Scientist: The target is the protein FlgN, with this sequence: MKEQLKDVMVKEYRALKELLESLDRQHELYLKNDIFQLEDIVKTIESNNRVIAELEVERRKITGANSMNEIVRAFEDEELENNYRNIKRLLQEIKVQKESNELLFRQGLVFTNRILNIFSPNKNLKTYNSLGRIGK

The starting binder is a nanobody: QVQLVESGGGLVQPGGSLRLSCAASRSISSIYIMGWYRQAPGKERESVASHSPSGTINYADSVKGRFTISRDNAKNTVYLQMNSLKPEDTAVYYCTTAEGPYVDLSWGQGTQVTVSS

This is the structural model for those sequences.
Amino acid sequence: MKEQLKDVMVKEYRALKELLESLDRQHELYLKNDIFQLEDIVKTIESNNRVIAELEVERRKITGANSMNEIVRAFEDEELENNYRNIKRLLQEIKVQKESNELLFRQGLVFTNRILNIFSPNKNLKTYNSLGRIGK
Amino acid sequence: QVQLVESGGGLVQPGGSLRLSCAASRSISSIYIMGWYRQAPGKERESVASHSPSGTINYADSVKGRFTISRDNAKNTVYLQMNSLKPEDTAVYYCTTAEGPYVDLSWGQGTQVTVSS
């Protein structure tokens, strides 16, 4: 259990890092108003999220009904504690970046969802599906 | 905080079927992971089925081919169809959700399923 958990946490940390990198790039592309690369980065972010979701299923099979705090406390393993601390830090960084990107998107940014989603009440994009209209 | 209410448990004979329902207090289309756990007498809680936002569905080996998880977003309801029930399936069944990576599970109150002649 402990070694399997460490292995999946390493994989999930890498997947979360990739998500953060994609979110950083999305922010940059948004500031540059690069409509075509914004379409591509959305697909990359969707893929990042899918990988993370699959790893979360694997991790939850290992941890069962227990919280990560309970497991870290029970094992008293320094590597496990460090992995969890690093993941929590990375999740906070991701949260901040997502909020920053969402703020830019809401403030009337000119073309991303309106062009790419053809004025749809879009429900299939993970990030900003409902914001496809100018002047809203 | 999402609230979960299970229903559909009961007494059933071996080989029978039950359909469990889990009503959520908010839209399930935005919930990250939904699933079912069970706890048999004297045993730890175990995962039975899970459904992620990517569409990945996982089942415990002991229920594969017999149980099916599904969802109805319009009704804010998750289902567990249980067929070919065995006495070993006797347990309290819990609906569970998580709203993101490393977010702890929210739990319903549970519904009793008893498989006995």

Where do the two meet?

Colleague: On a mostly helical surface of FlgN. All the structures and binding effects I describe are computed predictions, not measurements. Residues are numbered sequentially along each chain, with no antibody scheme.

In the binder's CDR3, Y102 lies among target E12, E56, R59, M68, Y84, I87 and L91, hydrogen bonding to E12 and, through its backbone, to E56. Its neighbour P101 rests on target I52 and E56, and the backbones of G100 and V103 bond to target R60. Binder Y32, S54 and N58 meet the target helix running from R50 to K61, while framework Y37, R45 and W107 cover the target loop around A65.

Scientist: What happens with G100S and V103I in CDR3?

Colleague: That mutant is far inferior by the score, so the starting design remains the parent sequence. I103 keeps the backbone hydrogen bond to target R60, but S100 loses its own, and binder Y102 stops packing against target E56 and L91. The loop may need glycine's flexibility or lack room for isoleucine; the pair doesn't separate these.

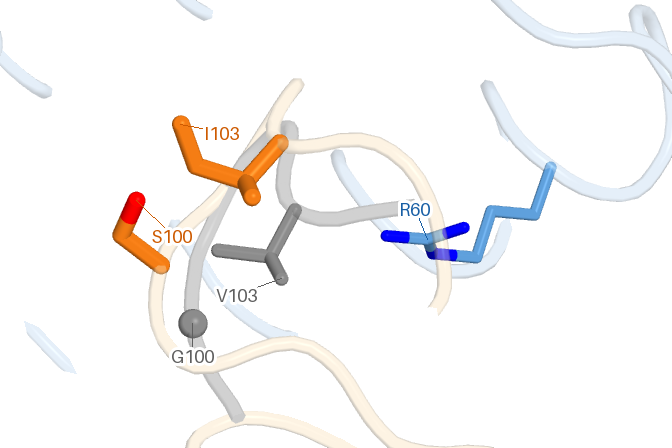
G100S and V103I beside target R60, with old side chains in gray, new ones in orange and target residues in blue. In every panel, a dashed line is a polar contact in that particular model; the text follows the consensus of the predictions, so the two can differ.

Scientist: And S52T with S54G, in CDR2?

Colleague: By the score it is about level with the parent sequence, which stays. Threonine's extra methyl group brings position 52 against target A53, while G54 gives up most of serine's contact with target R50. Binder G100 also loses its bond to target R60. The gain and losses may cancel.

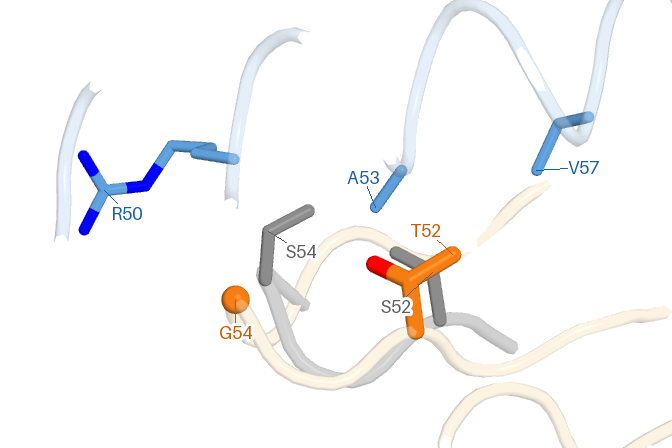
S52T and S54G with target R50, A53 and V57.

Scientist: What about S54G with T56V?

Colleague: This one is superior by the score, and both edits carry forward. In CDR2, T56 only grazed target E54. Valine swaps its hydroxyl for a methyl and settles against target R50, A53 and E54, plausibly suiting alanine and the carbon stems of the charged residues. G54 again has little contact with R50.

Elsewhere, binder D104 gains a hydrogen bond to the target M68 backbone and L105 reaches target R60, while Y32 loses its packing with target E56 and G100 its bond to R60. Valine is a tempting explanation, but it isn't tested alone.

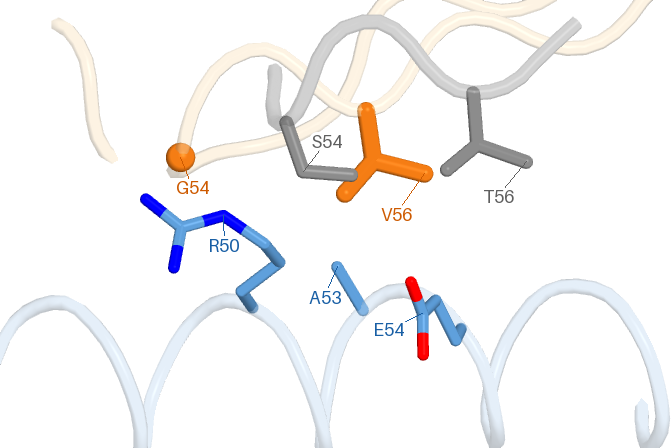
T56V and S54G with target R50, A53 and E54.

Scientist: How does A98I in CDR3 fare?

Colleague: It is far inferior by the score and is dropped. Alanine hardly reached target R60, and isoleucine does lean on it, but binder V56 loses target R50 and E54, and Y102 loses its packing with target E56. The added bulk may shift the binder off more useful contacts.

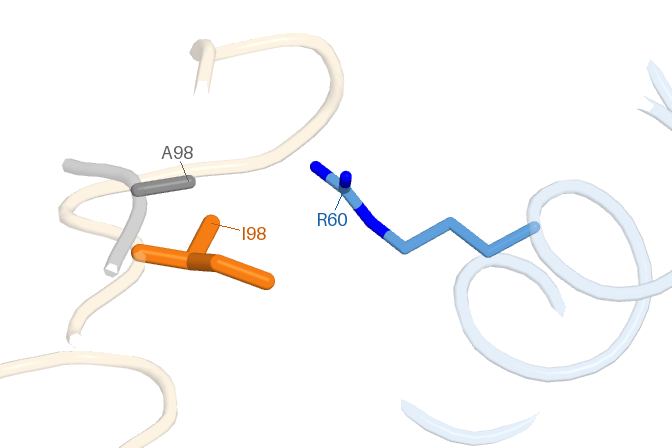
A98I beside target R60.

Scientist: And G100N, further along that loop?

Colleague: The mutant comes out far inferior by the score, so glycine stays. N100 reaches target L91, binder E99 forms a salt bridge with target K95, and new hydrogen bonds go to target R59 and S67. However, binder V56 leaves target E54, P101 leaves target I52, and Y102 loses its backbone bond to target E56. Both replacements of G100 accompany disturbed Y102 contacts, suggesting that glycine lets this loop seat properly.

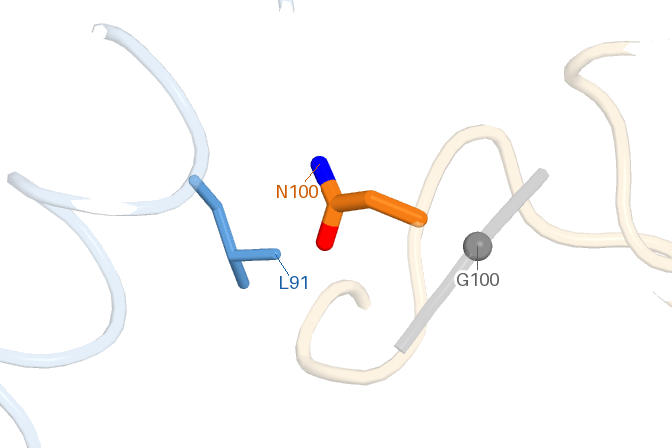
G100N beside target L91.

Scientist: What does V103S do?

Colleague: It is superior by the score and joins the parent sequence. This CDR3 position bonds to target R60 through its backbone with either side chain. Binder I33 gains contact with R60 as L105 loses it, and D104 loses its bond to target M68. A small polar residue may suit a position where the backbone does the work, but the contacts don't clearly explain the gain.

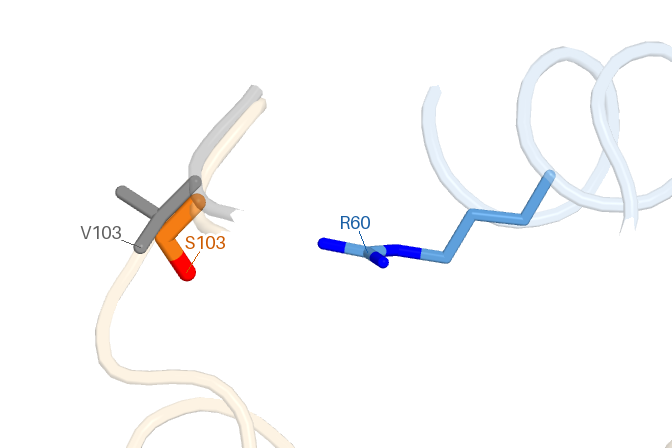
V103S beside target R60.

Scientist: What about S52T on its own?

Colleague: By the score, that is inferior, and serine stays. Serine only brushed target A53 and V57, whereas threonine presses against A53, with no other contact changes. Perhaps a branched side chain crowds this part of CDR2, a cost that could have been masked in the earlier pairing with S54G.

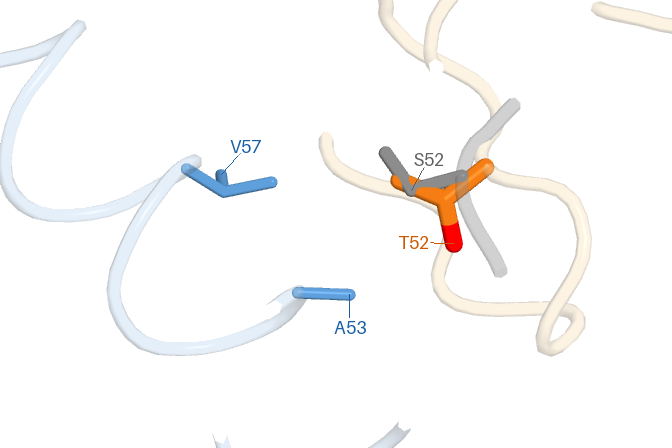
S52T with target A53 and V57.

Scientist: And I31F with I33A, in CDR1?

Colleague: The pair is superior by the score, so both enter the parent sequence. Position 31 has no lasting target contact before or after. Alanine at 33 gives up isoleucine's contact with target R60, and binder Y102 loses target L91. These contacts don't account for the improvement, and neither edit can be credited alone.

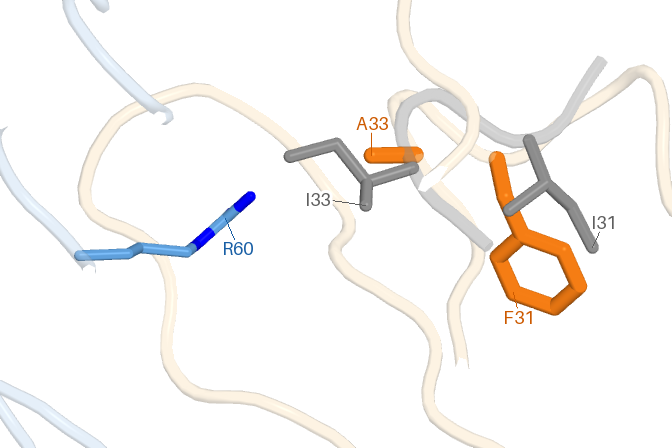
I33A and I31F, shown with target R60.

Scientist: What comes of Y32E in CDR1 with Y102R in CDR3?

Colleague: A mutant far inferior by the score, which is discarded. The prediction cannot place it reliably on FlgN, so its contacts are unknown. Binder Y32 was only at the fringe of the target, but Y102 filled a pocket lined by target M9, M68, Y84 and I87. A charged arginine probably suits those largely nonpolar walls poorly, especially beside target R59, though Y32E may contribute.

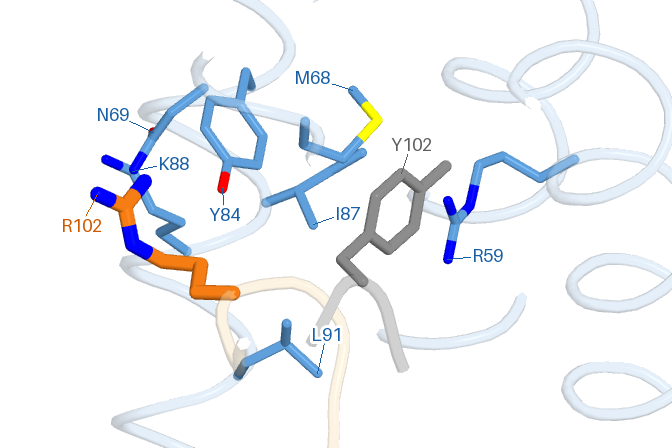
Y102R laid onto the earlier design's pose, with target R59, M68, N69, Y84, I87, K88 and L91.

Scientist: How about A33S with P101L?

Colleague: That is inferior by the score, and neither is kept. In CDR1, S33 stays clear of the target, as alanine did. In CDR3, leucine touches the same target residues as proline: I52, E56 and L91. Binder N58 and D104 even gain hydrogen bonds to target K61 and S67, respectively. The contacts don't explain the decline, though losing proline's rigidity might.

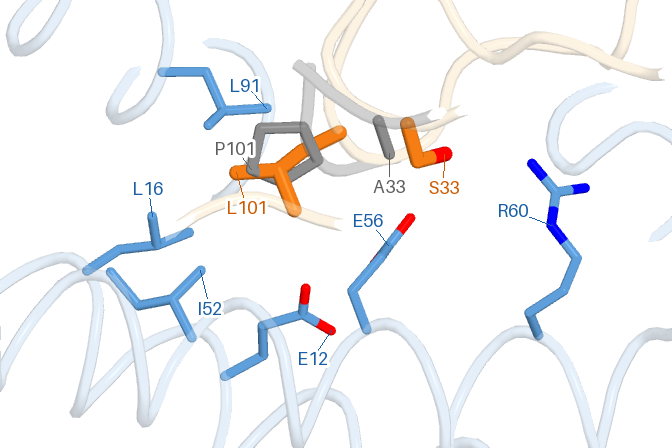
P101L and A33S with target E12, L16, I52, E56, R60 and L91.

Scientist: And P53G in CDR2 with D104G in CDR3?

Colleague: Together they are inferior by the score, leaving the parent sequence unchanged. Position 53 only skims target N49 and A53 either way, while G104 loses aspartate's contact with target S67. That loss could matter, as could the extra flexibility of a glycine in each loop.

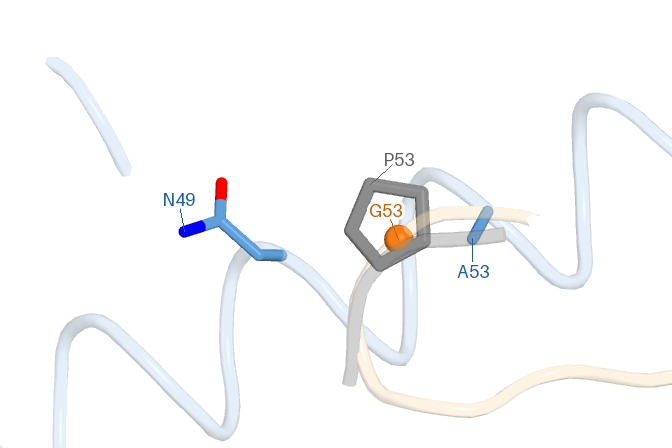
P53G with target N49 and A53.

Scientist: What about Y32K with Y102W?

Colleague: By the score the mutant is far inferior, so both tyrosines stay. K32 makes no stable target contact. W102 keeps most of the pocket contacts, adds target L5 and L91, and hydrogen bonds to both target E12 and E56. The larger ring may fit with strain, or the lysine may be costly. Extra contacts alone don't ensure a better prediction.

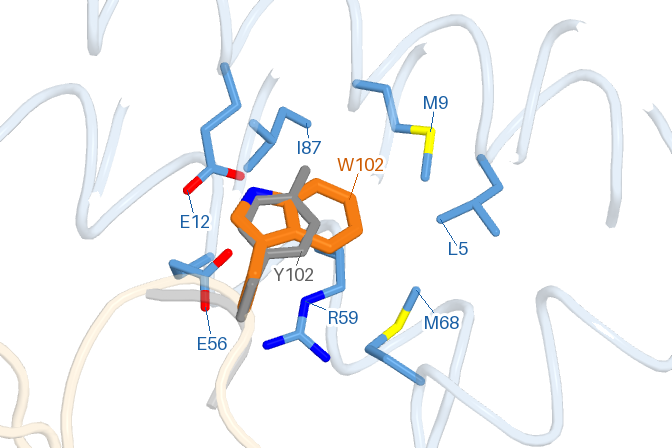
Y102W among target L5, M9, E12, E56, R59, M68 and I87.

Scientist: How does V56G in CDR2 turn out?

Colleague: Inferior by the score, so valine is retained. Glycine loses the whole patch of target R50, A53 and E54. In CDR3, P101 and Y102 also stop packing against target E56, and D104 leaves target S67. This suggests that valine's small hydrophobic contact helps steady the wider interface.

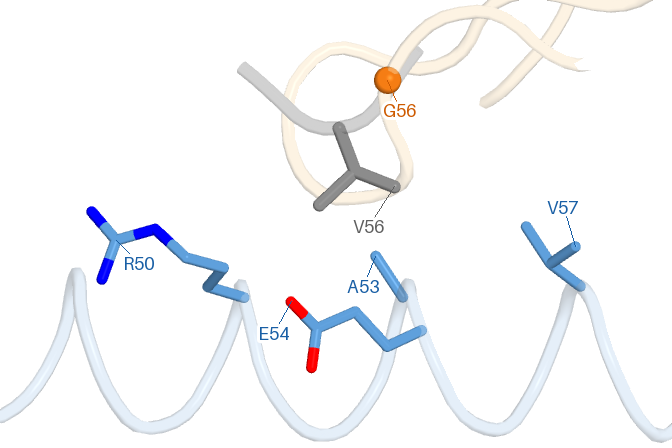
V56G with target R50, A53, E54 and V57.

Scientist: And D104G by itself?

Colleague: It is far inferior by the score and is not kept. Aspartate rested against target S67, whereas glycine only grazes target R60, A65, N66 and S67. Binder Y32 picks up target E56, evidently without compensating. Aspartate may brace CDR3 against this target loop. Both mutants containing D104G decline, though the contacts don't show why the one with P53G declines less.

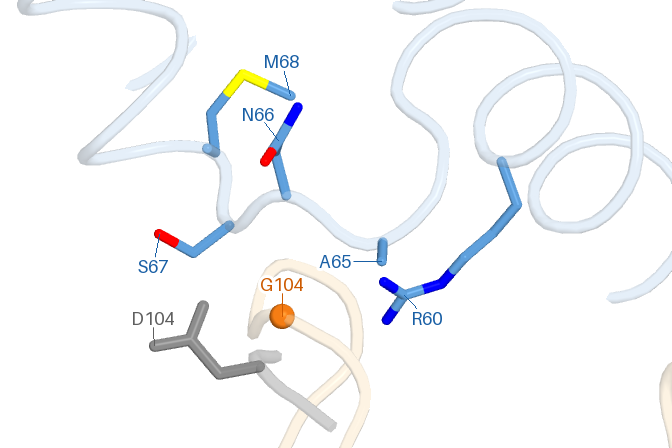
D104G with target R60, A65, N66, S67 and M68.

Scientist: What about S50R in CDR2 with L105M in CDR3?

Colleague: That combination is far inferior by the score and is set aside. S50 lay lightly against target V57, but arginine puts its positive charge close to target R60. Methionine contacts R60, as L105 does in the current parent sequence. Binder Y102 gains target L91 but loses its packing and backbone bond with target E56, which Y32 now touches, and D104 leaves target S67. Charge repulsion is a plausible cause, although it isn't isolated.

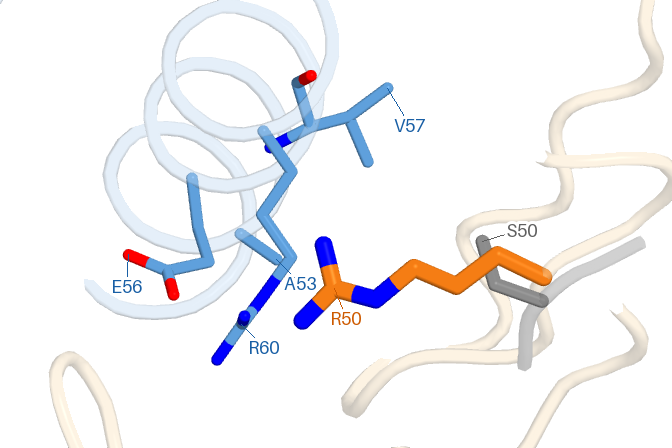
Binder S50R with target A53, E56, V57 and R60.

Scientist: And A33I with G54S, restoring two starting residues?

Colleague: The result is inferior by the score, so A33 and G54 stay. I33 regains target R60. S54 lies against target N49 and R50 but lacks the backbone hydrogen bond that G54 now makes to R50. Binder Y32 also regains its contacts with target A53 and E56. The lost bond may outweigh these gains, or isoleucine may be the burden.

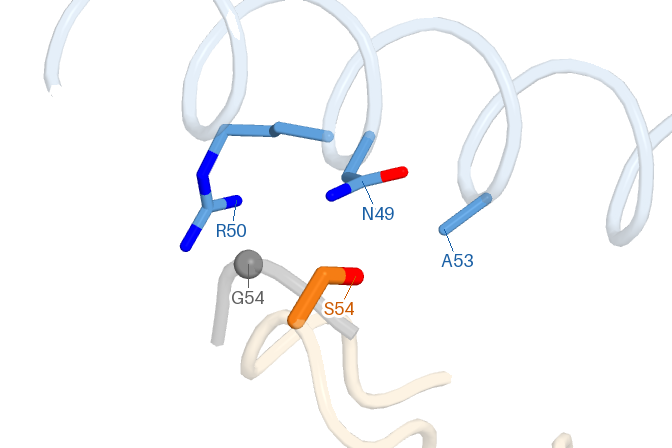
G54S with target N49, R50 and A53.

Scientist: What happens with N58T and Y102F?

Colleague: This mutant is inferior by the score, and the parent sequence stands. In CDR2, either residue at 58 contacts target V57. Phenylalanine at 102 keeps much of the pocket and adds target L91, but with no hydroxyl it loses the hydrogen bond to target E12, along with packing against target E56 and Y84. That suggests the hydroxyl is useful, though N58T may share the cost.

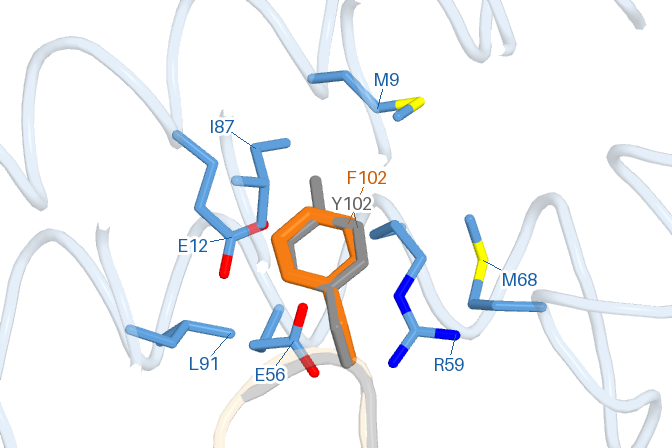
Y102F among target M9, E12, E56, R59, M68, I87 and L91.

Scientist: Which design is best overall?

Colleague: The one carrying I31F, I33A, S54G, T56V and V103S. It is far superior to the start by the score, and its interface is confidently predicted. Its sequence is: QVQLVESGGGLVQPGGSLRLSCAASRSISSFYAMGWYRQAPGKERESVASHSPGGVINYADSVKGRFTISRDNAKNTVYLQMNSLKPEDTAVYYCTTAEGPYSDLSWGQGTQVTVSS

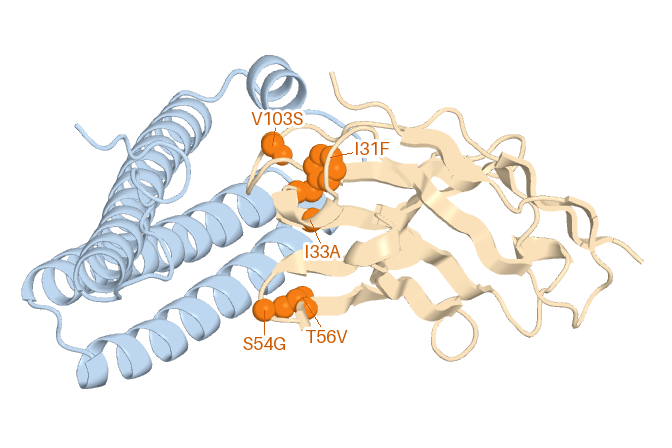
The whole final complex, with the target in pale blue, the binder in pale orange and side chains that differ from the start as orange spheres.

Scientist: So what does FlgN want from a binder?

Colleague: The predictions favor tyrosine at binder 102, with its ring among target M9, M68, Y84 and I87, its hydroxyl bonded to target E12 and its backbone to target E56. Around it they favor a flexible G100, a rigid P101 against target I52, E56 and L91, a small polar S103, and D104 against target S67. Binder L105 and W107 supply nonpolar contact with target R60 and A65, respectively.

In CDR2, they favor a compact hydrophobic V56 on target R50, A53 and E54, with G54 bonding through its backbone to R50 and N58 resting on target V57. In CDR1, F31 and A33 are favored as a pair, for reasons the contacts leave open.

They disfavor added bulk at binder 52, 98 and 100, and glycine at 56 or 104. Less certainly, because those edits came in pairs, they also disfavor replacing P101 or Y102 and placing a positive charge beside target R60.